# Reworking a nanobody's interface with ExsA

The nanobody in this walkthrough covers a largely helical surface of exoenzyme S synthesis regulatory protein ExsA from *Methylobrevis pamukkalensis*, whose sequence here may be one domain of the protein. The surface mixes charged and polar side chains with hydrophobic ones and takes in short stretches of loop.

Target sequence: MDRLLEFVEAHLEDDLSVEDLAKALDLSRFHFSRIFRTTTSQSPYQFLLERRIRRSTDLLRSSTLSIAEIATKCGFRSVPQFEEAFRRGIGVRPIRYRADLE

Starting nanobody (VHH): QVQLQESGGGLVQAGGSLRVSCAASGRPVSRYSIAWFRQAPGKEREFLAAMNEFGTTLYGDSVRGRFTISRDYAKNSVDLQLDGLRPEDTAVYYCAAKSGLFLTGDSSEYAYWGQGTQVTVSS

In silico complex, binder last:
Amino acid sequence: MDRLLEFVEAHLEDDLSVEDLAKALDLSRFHFSRIFRTTTSQSPYQFLLERRIRRSTDLLRSSTLSIAEIATKCGFRSVPQFEEAFRRGIGVRPIRYRADLE
Amino acid sequence: QVQLQESGGGLVQAGGSLRVSCAASGRPVSRYSIAWFRQAPGKEREFLAAMNEFGTTLYGDSVRGRFTISRDYAKNSVDLQLDGLRPEDTAVYYCAAKSGLFLTGDSSEYAYWGQGTQVTVSS
Repeated sequence: MDRLLEFVEAHLEDDLSVEDLAKALDLSRFHFSRIFRTTTSQSPYQFLLERRIRRSTDLLRSSTLSIAEIATKCGFRSVPQFEEAFRRGIGVRPIRYRADLE
Repeated sequence: QVQLQESGGGLVQAGGSLRVSCAASGRPVSRYSIAWFRQAPGKEREFLAAMNEFGTTLYGDSVRGRFTISRDYAKNSVDLQLDGLRPEDTAVYYCAAKSGLFLTGDSSEYAYWGQGTQVTVSS
């Protein structure tokens, strides 16, 4: 089970779907999601989204990358998707979060 | 591993206020998403409010504007301020914890629960 979590963490940047992760582990999406939820108490989608958001907070703090560049590096398909997920998790928009760190 | 402890319940007259607190042993409570629920006798458990480690909040519809969730850094607690109390607010108030950032009112998503604190509102 720890290897499953390590695999997911290693591929956060790769723009992989939950289906892609399940396939890489030779599991059906249903079987993968069930095992993952039993292990982590989260769905694979929610966990992946959370890890991407946490990575983005690190990049906002440690770099001068634009919001769009960060969204791409964290595996988001669009800036609007990134901003909505970020706001739901962190409570403010990414640009505001960066401003508040200073 | 984490033990949650509620405090601050009691008897109060209608229109009054109470503050209930949720503290954790072991790990800091700030590492979890913390929610407050309540359950009156014969009723289903009701979601009140939640806060994640970044301070993001979610409120239940029935209590919006009357109850306020906040973090007390000195006490390492997540508190719920109960204002404008009514007899129908009488219930056991529970805190609950989950890992993860995304808040929900679904009680099945919360892994750790306190034993509850009784709030009784007299007319």

Numbering runs sequentially along each chain rather than following an antibody scheme. All structures and outcomes here are computed, with effects judged at the predicted interface rather than measured.

At the start, the binder's CDR2 lies against target residues Gly89 to Gly91, and its Glu53 pairs with target Arg54. In CDR3, Leu101 and Phe102 sit between the target's helices around Glu50 and Gly89, while Glu109 forms a salt bridge with target Arg37. Each variant is built on, and compared with, the best design so far, called the baseline.

## 1. F54M+T56I

F54M+T56I makes the modelled interaction far weaker, and the variant is dropped. In the baseline's CDR2, Phe54 rests against target Ile90, and Thr56 hydrogen-bonds to the target backbone from Gly89 to Gly91. The variant has no reliable docking position. Isoleucine lacks threonine's hydroxyl, a plausible cost, but either mutation could be responsible.

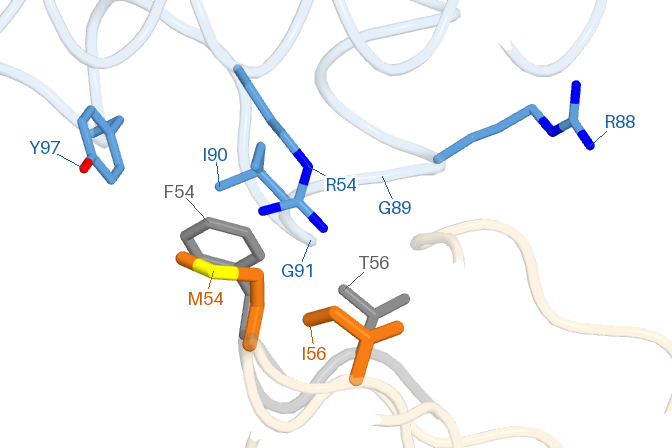
F54M+T56I near target Gly89, Ile90 and Gly91, with old side chains gray, new ones orange and target residues blue. Each close-up shows one of several predicted models, with close polar atoms joined by dashes; the text counts only contacts that most of the models share.

## 2. G100N+L101M

With G100N+L101M in CDR3, the modelled interaction gets stronger, and both mutations enter the baseline. Gly100 hardly reaches the target, whereas Asn100 hydrogen-bonds to target Gln42, Glu50 and the backbone of Gln46. Met101 keeps leucine's contacts with target Glu50, Arg54 and Gly89, adds Ile53, and bonds to Glu50 through its own backbone. An amide suits the polar patch and a flexible hydrophobic chain suits Ile53, so both may contribute.

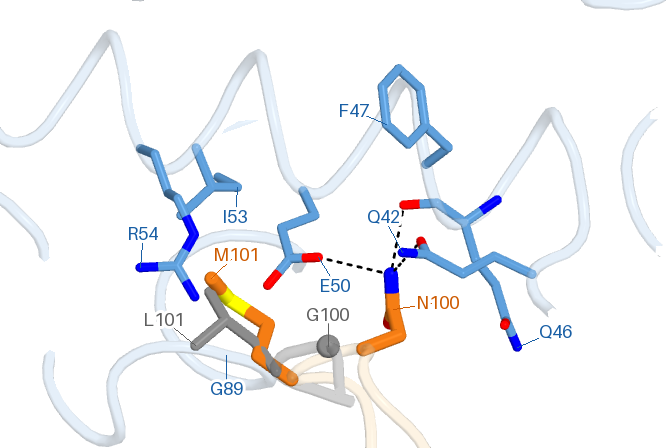
G100N+L101M among target Gln42, Gln46, Glu50, Ile53 and Arg54.

## 3. S99I

S99I leaves the modelled interaction about the same, so Ser99 stays. This CDR3 serine hydrogen-bonds to target Gln42, while isoleucine only grazes the area, and binder Met101 also loses its backbone bond to target Glu50. These bonds appear dispensable here.

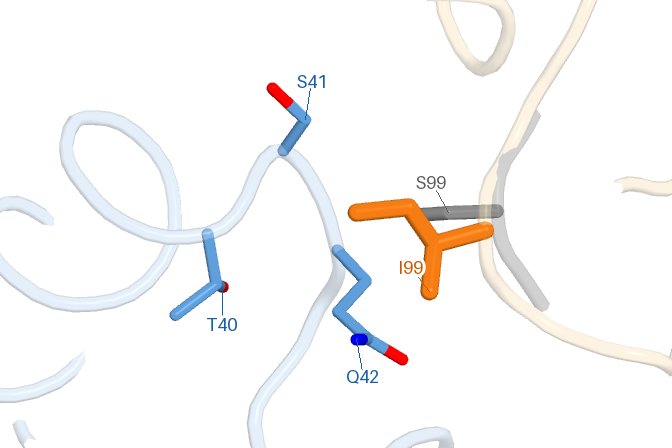
S99I beside target Thr40, Ser41 and Gln42.

## 4. F54L+M101N

The modelled interaction is much weaker for F54L+M101N, which is set aside. No dependable complex emerges. Leucine shrinks the binder side chain that meets target Ile90, and asparagine puts a short polar group where Met101 lies against target Ile53 and Arg54. Lost hydrophobic contact is a reasonable guess at either site.

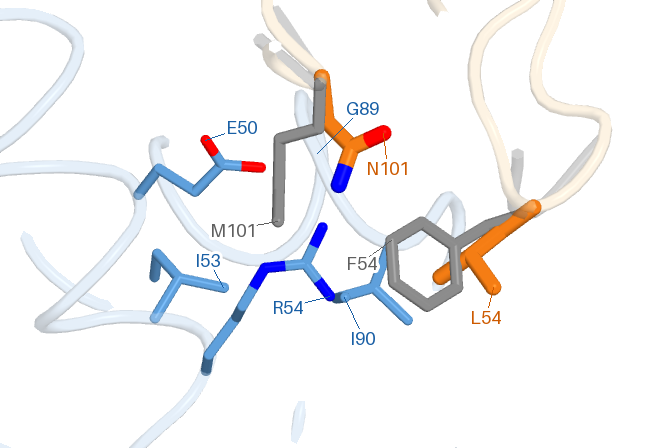
F54L+M101N laid onto the baseline's pose, near target Glu50, Ile53, Arg54 and Ile90.

## 5. F102D

F102D sharply weakens the modelled interaction and is not kept. The binder's Phe102 fits against target Leu49, Glu50, Arg88 and Gly89, but with aspartate the nanobody cannot be placed with confidence. A carboxylate probably suffers twice here, shedding water beside a leucine and approaching a like-charged glutamate.

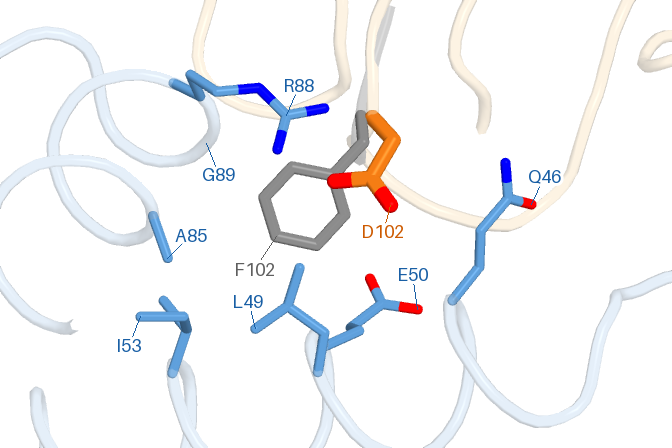
F102D laid onto the baseline's pose, near target Leu49, Glu50 and Arg88.

## 6. F102I

F102I strengthens the modelled interaction and becomes the baseline. Ile102 stays against target Leu49 and Glu50 but trades Arg88 and Gly89 for Ile53. Binder Leu103 now hydrogen-bonds to target Arg88, including backbone to backbone, and binder Glu109 to target Ser43.

There are costs: binder Glu53 loses its salt bridge, Phe54 leaves target Ile90, and Met101 leaves target Gly89. The compact, branched side chain seems to let the loop settle into a better overall fit.

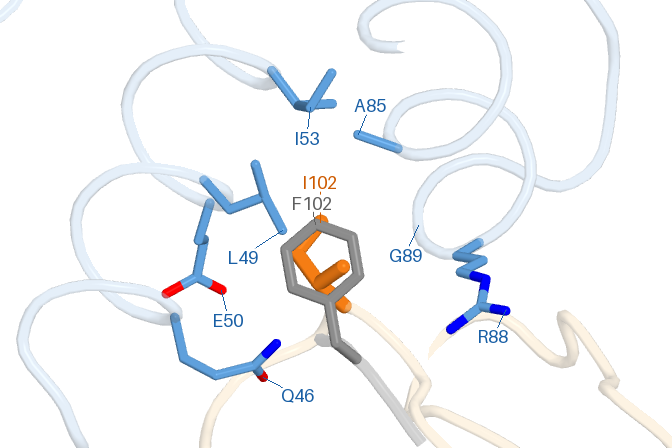
F102I among target Leu49, Glu50, Ile53 and Arg88.

## 7. I102V+T104S

Under I102V+T104S, the modelled interaction becomes far weaker, so the baseline stands. Each mutation removes a methyl group from CDR3, and the docking becomes uncertain. Ile102 nestles against target Leu49 and Ile53, while Thr104 merely brushes target Gln46 and Arg88. Packing or loop shape could be affected, but this pair cannot separate them.

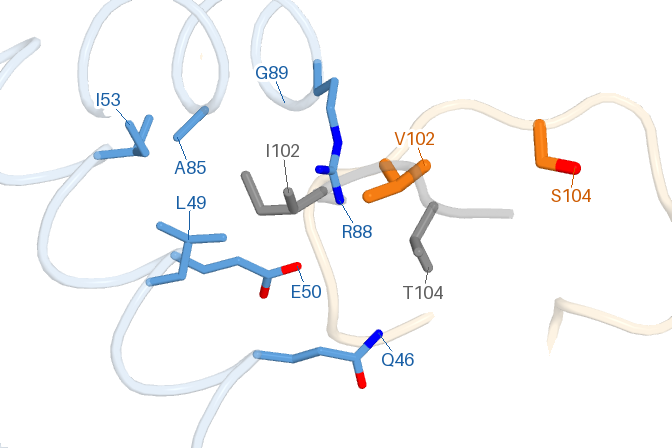
I102V+T104S near target Gln46, Leu49, Ile53 and Arg88.

## 8. M101F+S108D

M101F+S108D yields a stronger modelled interaction, and both mutations are carried forward. Phe101 retains methionine's contacts with target Glu50, Ile53 and Arg54 and also reaches Gly89. Asp108, like serine, bonds to target Arg37 through its backbone. Binder Asn100 gives up its bond to target Glu50, and binder Leu103 keeps only its backbone-to-backbone link to Arg88.

The ring may fill the space between the helices better, and a negative charge may suit the nearby arginine, but neither mutation is tested alone.

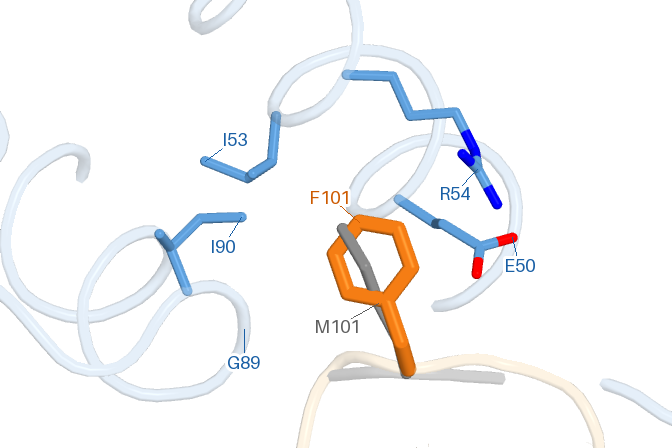
M101F against target Glu50, Ile53, Arg54 and Gly89.

## 9. I102V

On its own, I102V weakens the modelled interaction, and isoleucine is retained. The binder's valine still meets target Leu49 and Glu50, but touches Arg88 in place of Ile53. This suggests that isoleucine's extra carbon matters because it reaches that hydrophobic partner.

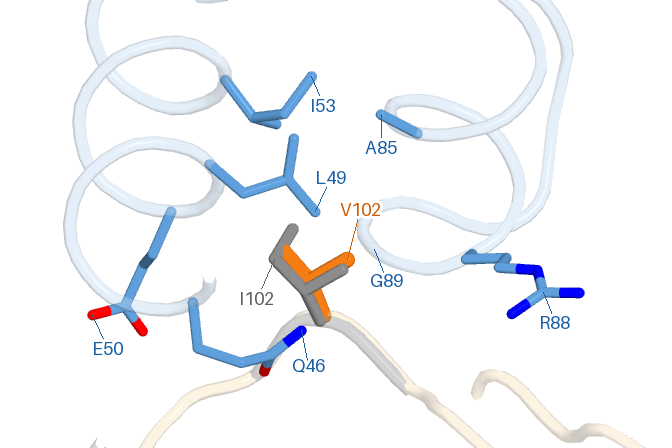
I102V near target Leu49, Glu50, Ile53 and Arg88.

## 10. F101W+D108S

F101W+D108S leads to a much weaker modelled interaction and is discarded. No convincing binding arrangement is predicted. Tryptophan may be too bulky for the space that binder Phe101 occupies between target Ile53 and Gly89. Serine at 108 worked in earlier baselines, which casts suspicion on the larger ring without proving the case.

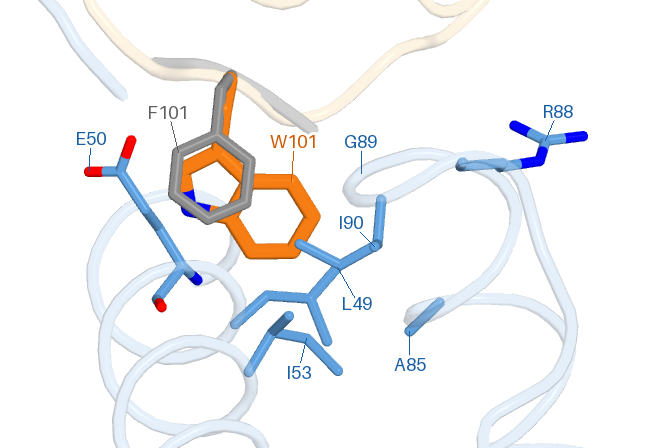
F101W laid onto the baseline's pose, near target Glu50, Ile53 and Gly89.

## 11. L103F+D108G

The modelled interaction weakens greatly with L103F+D108G, and neither mutation is adopted. Binder Leu103 and Asp108 use their backbones to bond to target Arg88 and Arg37, respectively, while their replacements make no lasting contact. Binder Thr56 and Asn100 also lose some packing, although Glu53 and Phe54 recover their original partners. A larger ring or a flexible glycine may shift CDR3, showing how side-chain changes can cost backbone bonds.

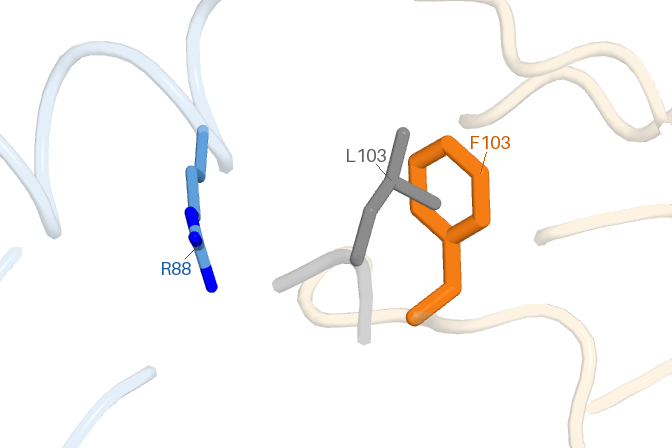
L103F beside target Arg88.

## 12. N100Y

N100Y makes the modelled interaction much weaker, leaving the baseline unchanged. The binder's Asn100 tucks against target Gln46 and Glu50, bonding to Gln42 and the Gln46 backbone. Tyrosine gives no trustworthy complex, probably because its ring is too large to reproduce these close polar contacts.

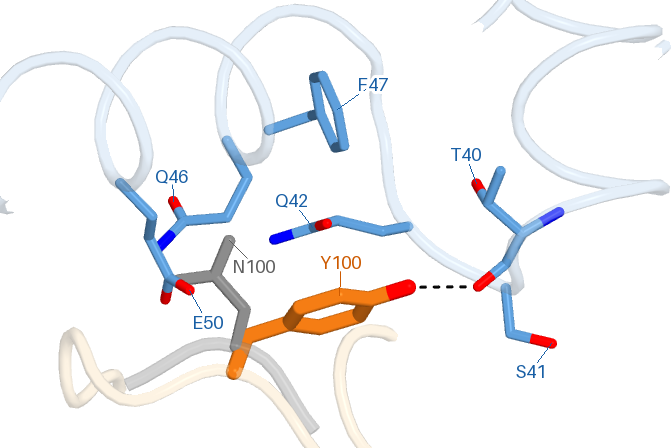
N100Y near target Gln42, Gln46 and Glu50.

## 13. T56H

For T56H, the modelled interaction is far weaker, and threonine stays. Histidine keeps a bond to the target's Ile90 backbone and still lies against Ile90 and Gly91, but loses both the bond and the packing at Gly89. An added bond from binder Leu103 to target Arg88 does not compensate. Threonine's short, hydroxyl-bearing side chain seems better matched to this exposed backbone.

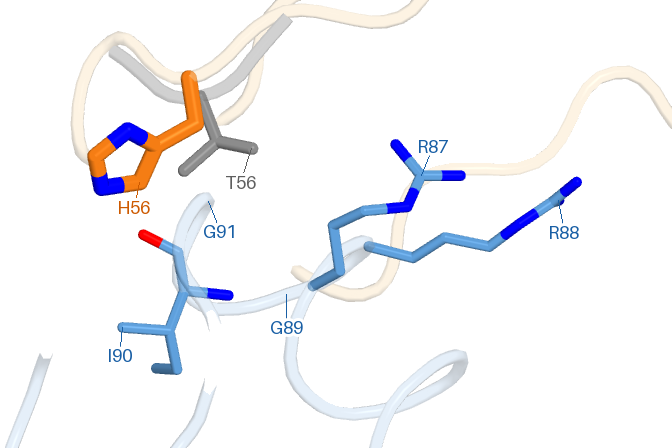
T56H beside target Gly89, Ile90 and Gly91.

## 14. T56L+I102D

Combining T56L+I102D greatly weakens the modelled interaction, and the pair is dropped. The nanobody's placement is unresolved. Leucine cannot supply Thr56's side-chain hydrogen bonding to the target backbone, and aspartate again brings charge beside target Leu49 and Glu50. Either could be enough.

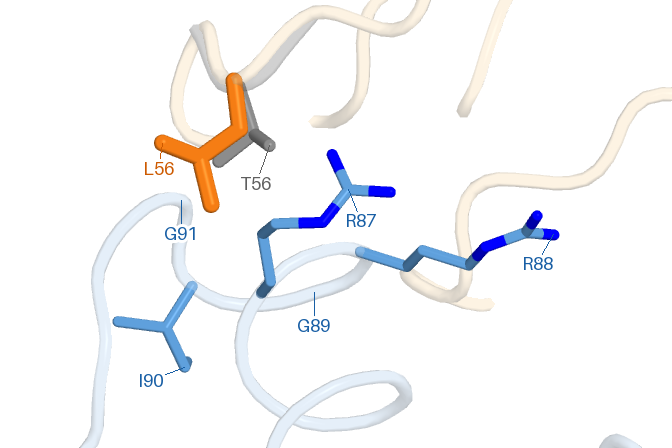
T56L laid onto the baseline's pose, near target Gly89, Ile90 and Gly91.

## 15. I102F

The reversion I102F gives a far weaker modelled interaction, so Ile102 remains. The ring again touches target Arg88 and Gly89 and misses Ile53. Binder Glu53, Phe54 and Asn100 regain earlier contacts, but binder Thr56 loses packing against target Gly89 and Ile90, and binder Lys98 loses its hydrogen bond to target Gln46. One side chain apparently influences how both loops sit.

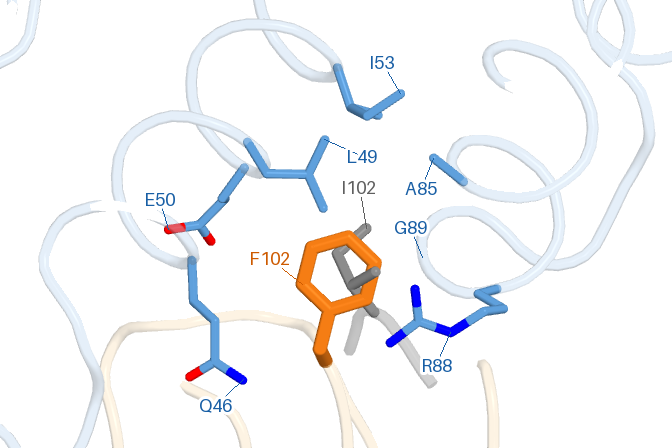
I102F among target Leu49, Ile53, Arg88 and Gly89.

## 16. L58F+G105P

L58F+G105P makes no appreciable difference to the modelled interaction and is not carried forward. In CDR2, Phe58 rests on target Arg88, which leucine only skims. In CDR3, Pro105 makes a faint contact with that arginine, where glycine has no steady one. Binder Thr56 loses packing against target Gly89, perhaps offsetting any gain.

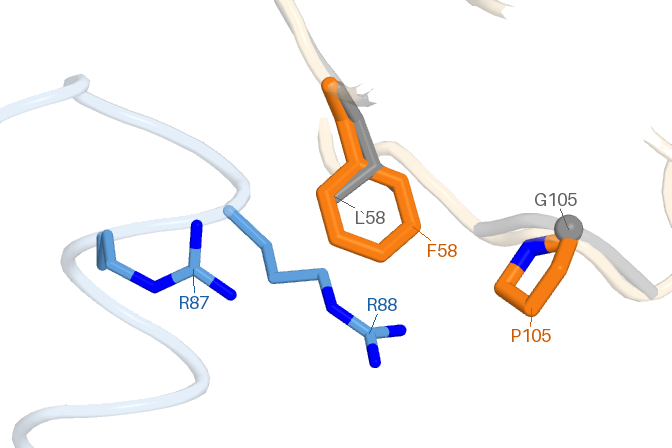
L58F+G105P beside target Arg87 and Arg88.

## 17. T56S+I102F

With T56S+I102F, the modelled interaction is much weaker, and the baseline holds. Ser56 bonds to the target backbone at Ile90 and Gly91 but lacks threonine's packing, and Phe102 again misses target Ile53. Binder Glu53 and Phe54 regain contacts, while Lys98, Leu103 and Asp108 lose hydrogen bonds. Since I102F alone is already very costly, serine's share is unclear.

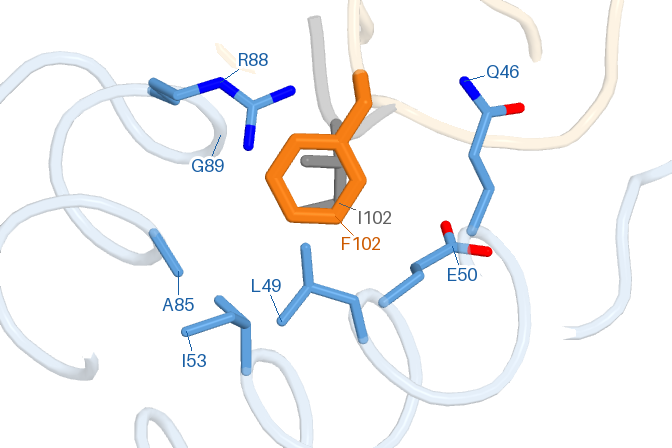
I102F near target Leu49, Glu50, Arg88 and Gly89.

## 18. N52Y+F101R

N52Y+F101R leaves the modelled interaction far weaker and is set aside, with no well-defined complex. Tyrosine replaces the small CDR2 amide that bonds to the target's Gly89 backbone. Arginine replaces the binder's Phe101 ring with a positive charge near target Arg54. Crowding and repulsion are both possible explanations.

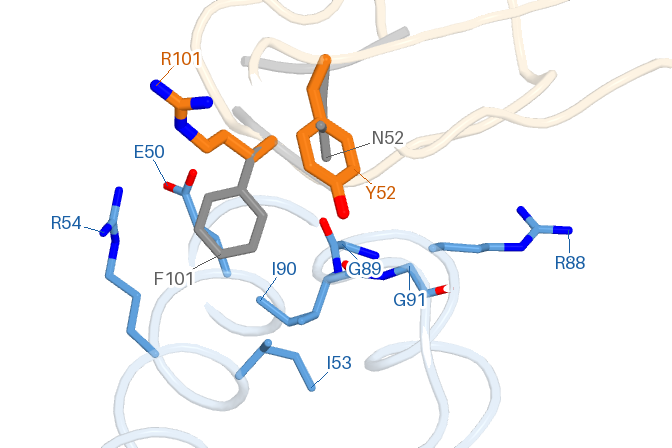
N52Y+F101R laid onto the baseline's pose, near target Glu50, Arg54 and Gly89.

## The resulting design

The best design is variant 8, carrying G100N+L101F+F102I+S108D relative to the start. Its modelled interaction is far stronger than the starting nanobody's, and its interface is predicted with confidence.

Final sequence: QVQLQESGGGLVQAGGSLRVSCAASGRPVSRYSIAWFRQAPGKEREFLAAMNEFGTTLYGDSVRGRFTISRDYAKNSVDLQLDGLRPEDTAVYYCAAKSNFILTGDSDEYAYWGQGTQVTVSS

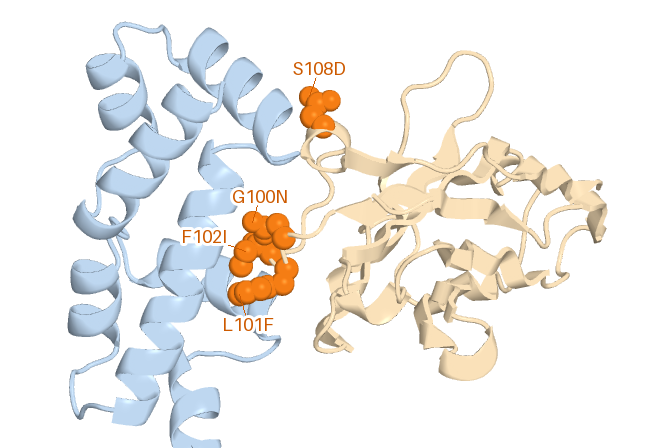
The whole final complex, with the target pale blue, the binder pale orange and side chains that differ from the start as orange spheres.

## What this target wants from a binder

The predictions favor a hydrophobic CDR3 center that reaches target Ile53. At binder position 102, isoleucine does better than smaller valine or bulkier phenylalanine, and aspartate is strongly disfavored. Phenylalanine fits at 101, where asparagine, arginine and tryptophan appear only in poorly performing pairs.

Around that center, the models favor small polar side chains on the binder: Asn100 for target Gln42 and Gln46, and Thr56 and Asn52 for the backbone around target Gly89. Avoid large rings at 100 and 56, and probably at 52.

The favored arrangement also links binder Lys98 to target Gln46, the Leu103 backbone to target Arg88, and the Asp108 backbone and acidic Glu109 side chain to target Arg37. Avoid giving up this arrangement to recover the binder's Glu53 salt bridge or Phe54 packing, since every variant that restores them has weaker predicted binding.